Q: The target is an anti-sigma factor antagonist from Micromonospora: MTQGEDDRFHVRLRVADDVAELRAVGEIDIATVGAFRAALWAAPARPVLRLDLSGVQVLSAAGVRALVAAHLRVRARGGELVVVDPDPVVARVLRATGLHRIIAVRHGDAPVEVTYRPLAACA

The starting binder is an antibody Fv: VH: EVQLVQSGAEVKKPGASVKVSCKASGYTFTSYDIHWVRQAPGQGLEWIGGIKPNYGYAYYRRKFQGRVTMTADTSTSTVYMELSSLRSEDTAVYYCARTLYTIGSFSRALGYWGQGTLVTVSS VL: DVQVTQSPSSLSASVGDRVTITCRSSQSLEYTDGINDLSWYLHKPGKAPQLLIYDASTRASGVPDRFSGSGSGTDFTLTISSLQPEDFATYYCLQEIFNPWTFGQGTKVEIK

Computed backbone of the complex, before any changes:
Amino acid sequence: MTQGEDDRFHVRLRVADDVAELRAVGEIDIATVGAFRAALWAAPARPVLRLDLSGVQVLSAAGVRALVAAHLRVRARGGELVVVDPDPVVARVLRATGLHRIIAVRHGDAPVEVTYRPLAACA
Amino acid sequence: EVQLVQSGAEVKKPGASVKVSCKASGYTFTSYDIHWVRQAPGQGLEWIGGIKPNYGYAYYRRKFQGRVTMTADTSTSTVYMELSSLRSEDTAVYYCARTLYTIGSFSRALGYWGQGTLVTVSS
Amino acid sequence: DVQVTQSPSSLSASVGDRVTITCRSSQSLEYTDGINDLSWYLHKPGKAPQLLIYDASTRASGVPDRFSGSGSGTDFTLTISSLQPEDFATYYCLQEIFNPWTFGQGTKVEIK
Repeated sequence: MTQGEDDRFHVRLRVADDVAELRAVGEIDIATVGAFRAALWAAPARPVLRLDLSGVQVLSAAGVRALVAAHLRVRARGGELVVVDPDPVVARVLRATGLHRIIAVRHGDAPVEVTYRPLAACA
Repeated sequence: EVQLVQSGAEVKKPGASVKVSCKASGYTFTSYDIHWVRQAPGQGLEWIGGIKPNYGYAYYRRKFQGRVTMTADTSTSTVYMELSSLRSEDTAVYYCARTLYTIGSFSRALGYWGQGTLVTVSS
Repeated sequence: DVQVTQSPSSLSASVGDRVTITCRSSQSLEYTDGINDLSWYLHKPGKAPQLLIYDASTRASGVPDRFSGSGSGTDFTLTISSLQPEDFATYYCLQEIFNPWTFGQGTKVEIK
């Protein structure tokens, strides 16, 4: 399948012993957030749910709410949701909404810190 | 036609820095990641890191963290890789490469490559 | 780091031979929909690497059909069904799921 040609959002799941990894690509908005929520809900319980957002260019308010809900659900199941390699636009949304304080964000193999650039630097 | 044209060979002393350029043409520069890969004499290929040109967001292999900086200039469609505190083991051919598909696709395979830049570090 | 190990490290072959190169990953590269995120490259001295195979088995545009990729999970194979003079090179597999991205150590295919 040639990704991104016919659809605006796709997600794939990989499961290992101690981690479930969701990799999302495309745009997360009102029209696509249902698929995003469904994938987050369907991920099996593991100590870590890694959510790779490196291919996501748009994260709407609906997407933010889906992340909050997923964070709470993963924690209730004894795990931790970790957002991996978010695009700078997405990282800015996480910062602006305060989610970076409650949802771990990682870049590459480095320990996660708050490392997004302010929106003014992108304007 | 997609082309990546790199700057010419460099000879440097230990402790110096080198900045290699990679000028892209034939496609929408901001839609694809550019990665850097090197090959030291008698060695295999080694991934250094990558950059999303539209925001200048770079991500590096941990062993290069703190010594490498990747930047993008969208006005000239050019990516730069600067490596500092050079050592003799940094002698290598450095390649830039573009992903085959856009950042909205799952595949991150490196479909298009620059011609390579030899960097020699010697006393 | 995810280790990717190729076998053999080198081989000698004649034009027309069938060549098989294996790549083993220390972690699974397979998604639940069956896609495996593993690519193969050809590299000749003085030239840039060339993408041959991506998603474990999909041939890149312009790559001759004598090249094929197979495998899943942790074990992958590149096959050259009838070796041609231009195929003498070093071959690399690459995993691009986990940071850092890691190449296999390479397999040098030499003329006998």

Where do they meet?

A: The VH and VL loops cover target strands bearing R12, R14 and R23, and VH also reaches Q57 and the patch around P88. None of these binders has been made or assayed, so structures and outcomes alike are predictions. Numbering is sequential along each chain; binder residues are marked VH or VL, and unmarked ones are the target's. Each round edits the template, the best design so far.

Q: What do VH R108Y and VL T32V do?

A: VH R108 forms a salt bridge with D52 while lying against the like-charged R23, and VL T32 hydrogen-bonds to the backbone of L13. The pair ranks lower than the start. The variant cannot be placed reliably, but losing polar contacts may outweigh any relief from charge repulsion.

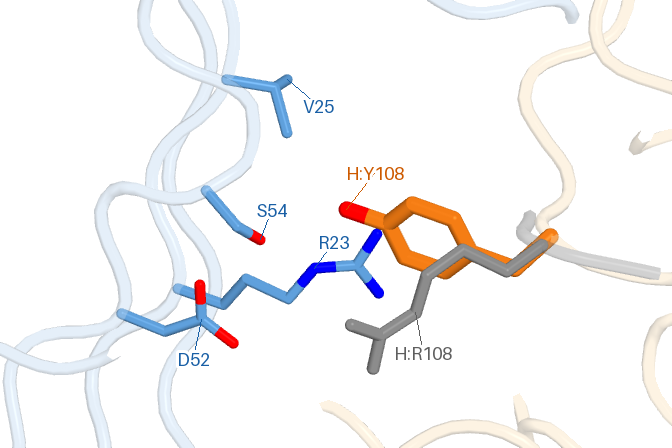
VH R108Y is overlaid on the template's pose near R23 and D52, with the old side chain gray, the new one orange and target residues blue. Only one of the repeated predictions is pictured each time, with dashes for its possible hydrogen bonds; the description keeps to bonds found in a majority of the models.

Q: How about VH Y55L with VH Y57F?

A: VH Y55 rests against D87, P88 and V89, while VH Y57 touches P88 and hydrogen-bonds to H107. Predicted binding is weaker. No dependable structure emerges, though phenylalanine lacks the hydroxyl that probably bonds to H107.

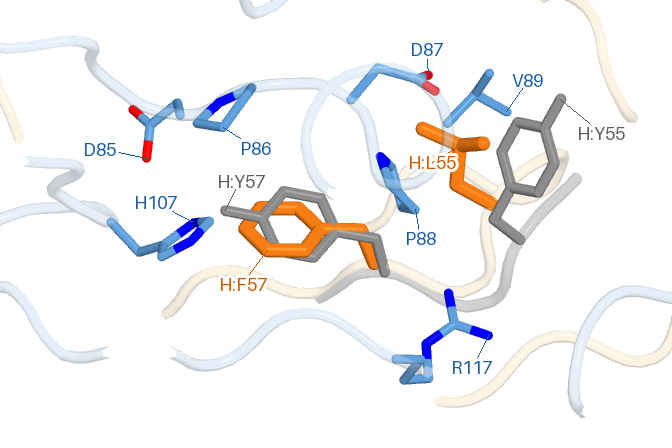
VH Y55L and VH Y57F are overlaid on the template's pose near D87, P88, V89 and H107.

Q: And VH R108N with VL N99Y?

A: VH R108 pairs with D52, and VL N99 lies against target G108. This variant also ranks lower, and its contacts are uncertain. Removing the salt bridge or crowding the target's glycine could be responsible.

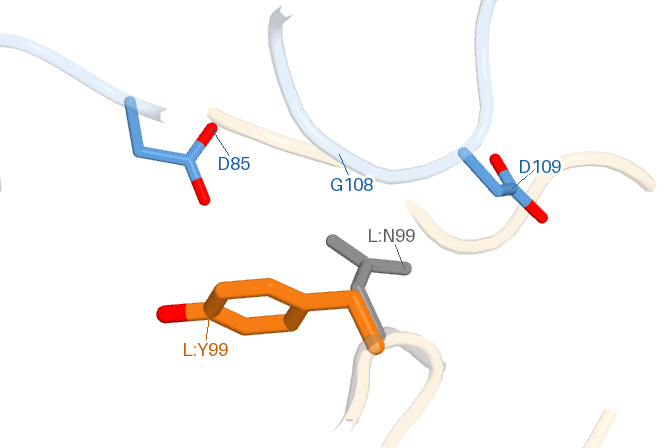
VL N99Y is overlaid on the template's pose near target G108 and D109.

Q: What happens with VH F106D alone?

A: VH F106, in CDR-H3, contacts H10, V11, R12, R23 and V25, and its backbone hydrogen-bonds to R23. The edit is predicted to destabilize the complex. Its geometry is unresolved, but burying a charge beside V25 may be costly despite the nearby arginines.

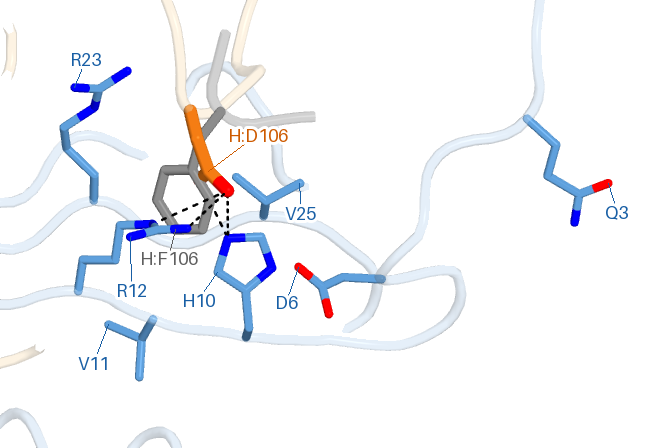
VH F106D is shown with H10, R12, R23 and V25.

Q: What about VH G104N?

A: VH G104 only grazes V25, G55 and Q57. Predicted affinity is higher, and this becomes the template. The asparagine brushes H10, V25, G26 and Q57, while VH R62 loses its salt bridge to D109. These contacts do not explain the gain.

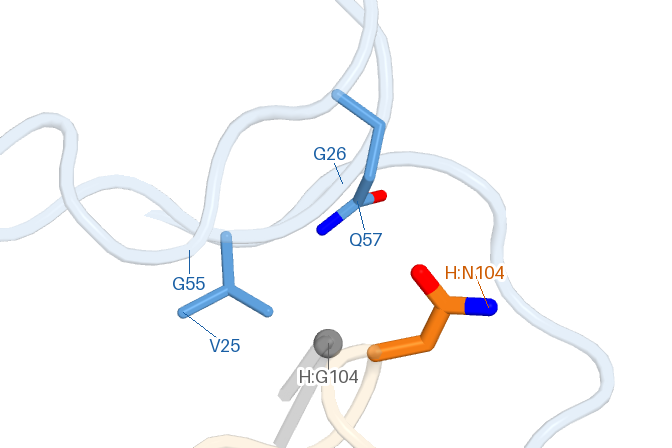
VH G104N is shown with V25, G26, G55 and Q57.

Q: How do VH T102I and VL Y31F fare?

A: VH T102 has no persistent target contact, whereas VL Y31 lies along R12, L13 and R14. The variant ranks far lower, with no trustworthy placement. The tyrosine hydroxyl may matter, or isoleucine may disturb CDR-H3.

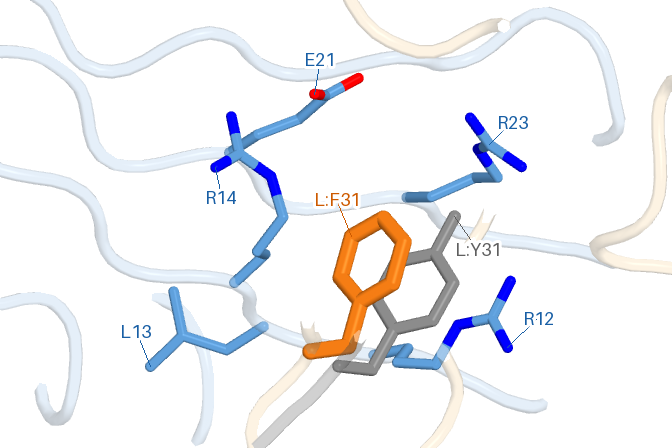
VL Y31F is shown with R12, L13, R14 and R23.

Q: What comes of VH I103E with VH S105V?

A: VH I103 leans on Q57, and VH S105 skims R23 and V25. Predicted binding is much weaker. The new contacts are unclear; glutamate may be a poor substitute for a nonpolar surface against Q57, but valine could also contribute.

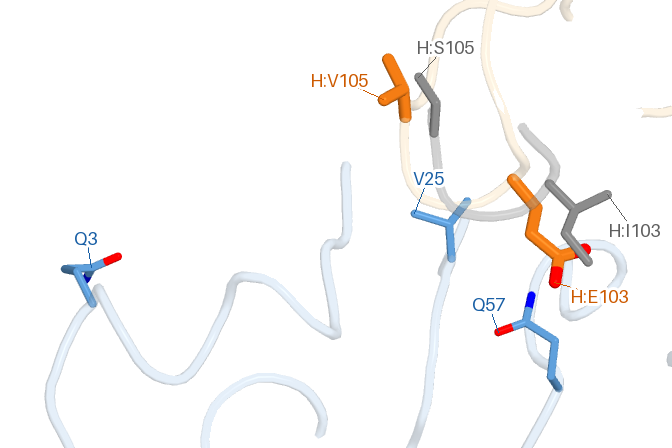
VH I103E and VH S105V are shown with Q3, V25 and Q57.

Q: And VH F106P with VL F98E?

A: In this template, VH F106 touches R12, R23 and V25, and VL F98 touches R14 and D109. Together the edits are predicted to strengthen binding, and both carry forward. VH P106 sits against H10 and R12 and keeps the backbone bond to R23. VL E98 forms a salt bridge with R14, which VL I97 now touches too, while VL N99 loses a backbone bond to D109. Charge pairing and a stiffer loop are both plausible causes, and this round cannot separate them.

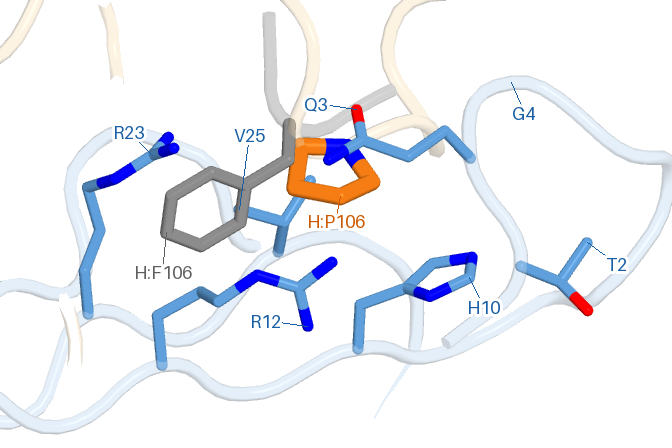
VH F106P is shown with H10, R12, R23 and V25.

Q: What do VH N104L and VL Y31G do?

A: VH N104 now rests against G26, and VL Y31 adds a hydrogen bond with R23 to its contacts along R12 to R14. Predicted affinity is far lower. There is no reliable model of the complex, but glycine removes the whole tyrosine side chain, probably leaving a gap. Leucine's share is unknown.

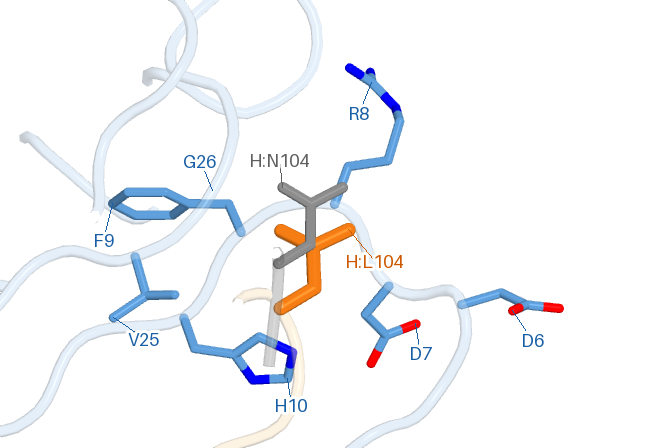
VH N104L is overlaid on the template's pose near R8, H10 and G26.

Q: How about VH I103T with VL Y31F?

A: VH I103 still meets Q57, and VL Y31 still spans R12 to R14 and bonds to R23. This pair ranks far lower, and its binding geometry is uncertain. Both variants containing VL Y31F fare badly, which suggests the hydroxyl matters, though neither isolates it.

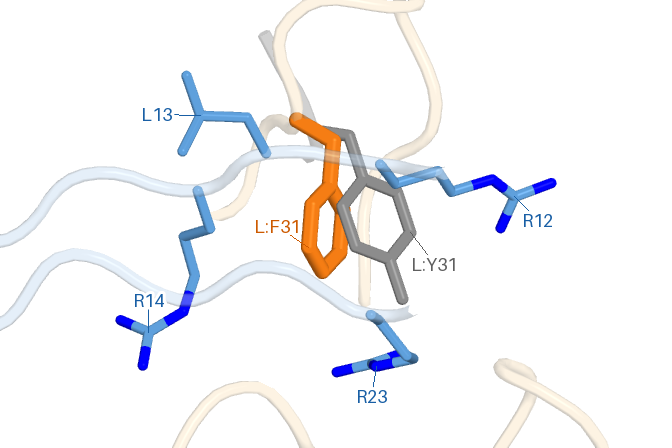
VL Y31F is shown beside R12, L13, R14 and R23.

Q: What about VH S105E with VH R108Q?

A: VH S105 lightly contacts Q3, H10 and V25, and VH R108 lies against R23, now without the D52 salt bridge. The edits are predicted to weaken binding greatly. No clear structure explains why, but making the loop more negative evidently does not guarantee a better fit to this arginine-rich face.

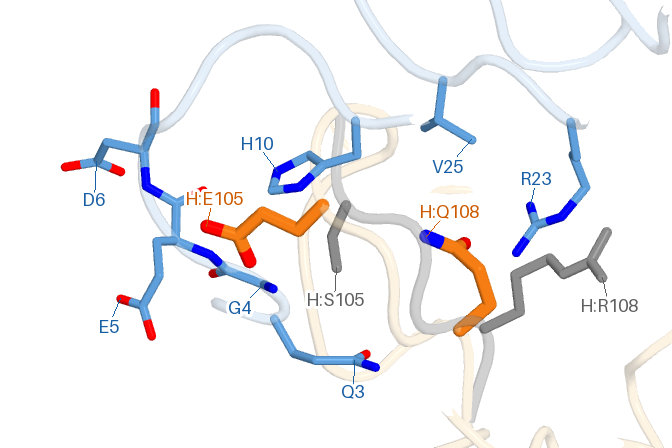
VH S105E and VH R108Q are overlaid on the template's pose near Q3, H10, R23 and V25.

Q: And VL Y31E by itself?

A: VL Y31 contacts R12, L13, R14 and R23. With glutamate there, predicted binding is much weaker. The new side chain cannot be placed with confidence, but a complementary charge apparently cannot replace tyrosine's broad ring and hydroxyl.

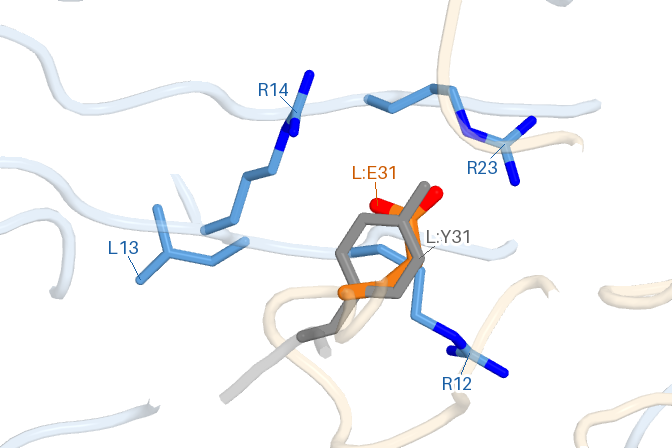
VL Y31E is overlaid on the template's pose near R12, L13, R14 and R23.

Q: What happens with VH Y55S?

A: VH Y55 now lies against D87 and V89. The variant ranks higher and becomes the template. Serine hydrogen-bonds to D87, so a small polar group may suit this acidic neighbor better than a bulky one. That also fits the earlier result with leucine, although that edit has a partner.

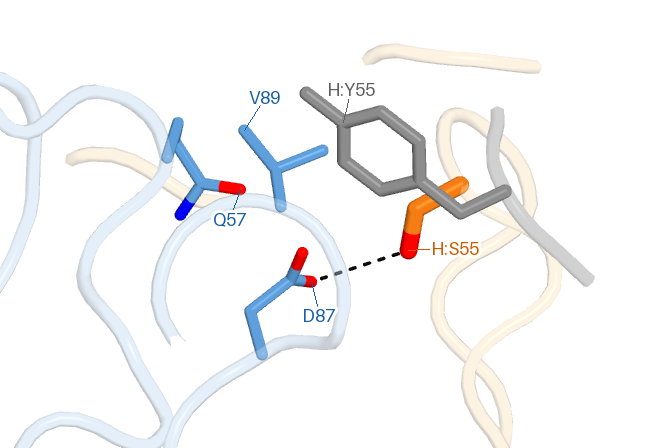
VH Y55S is shown with Q57, D87 and V89.

Q: How do VH S105W and VL N99K fare?

A: VH S105 makes only glancing contact with G4, H10 and V25, and VL N99 has no lasting contact. The pair is predicted to stabilize the complex, and both edits are kept. Tryptophan lies against D7 and H10, while lysine finds no steady partner. The broad indole may supply surface that serine, valine and glutamate cannot, though neither edit is assessed alone.

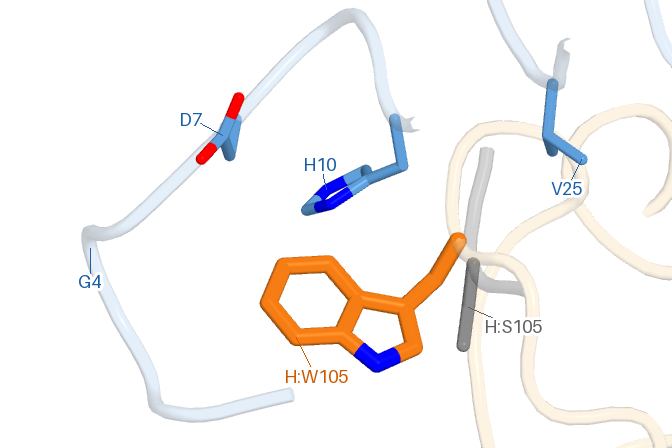
VH S105W is shown with G4, D7, H10 and V25.

Q: Which design ranks highest overall?

A: The one combining VH Y55S, VH G104N, VH S105W, VH F106P, VL F98E and VL N99K. It ranks far higher than the start, and its interface is confidently predicted.

Its sequence is: VH: EVQLVQSGAEVKKPGASVKVSCKASGYTFTSYDIHWVRQAPGQGLEWIGGIKPNSGYAYYRRKFQGRVTMTADTSTSTVYMELSSLRSEDTAVYYCARTLYTINWPSRALGYWGQGTLVTVSS VL: DVQVTQSPSSLSASVGDRVTITCRSSQSLEYTDGINDLSWYLHKPGKAPQLLIYDASTRASGVPDRFSGSGSGTDFTLTISSLQPEDFATYYCLQEIEKPWTFGQGTKVEIK

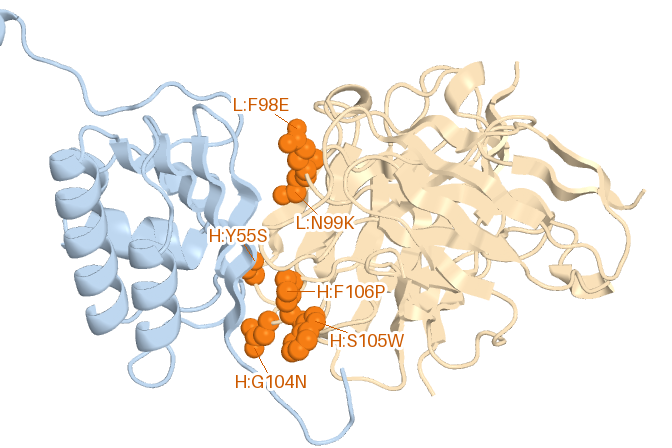
The whole complex is shown with the target pale blue, the binder pale orange and side chains that differ from the start as orange spheres.

Q: What does this target want from a binder?

A: Along the strand from R12 to R14, the predictions favor tyrosine at VL 31, which also hydrogen-bonds to R23. Around it, VL T32 bonds to the L13 backbone, acidic VL D33 and VL E98 pair with R12 and R14, and nonpolar VL I35 and VL I97 rest against those same arginines.

In CDR-H3, they favor nonpolar VH I103 against Q57, polar VH N104 by R8 and G26, aromatic VH W105 by D7 and H10, and compact VH P106 with its backbone bond to R23. In CDR-H2, VH K52 pairs with D87 and joins VH N54 in bonding to Q57, VH Y57 covers P88, and VH 55 does best small and polar.

The predictions argue against replacing VL Y31 or putting aspartate at VH 106. Replacing VH I103 or VH R108 also looks unfavorable, though that evidence comes only from paired edits. Despite the target's arginines, added acid appears in a favored design only where it forms a specific salt bridge.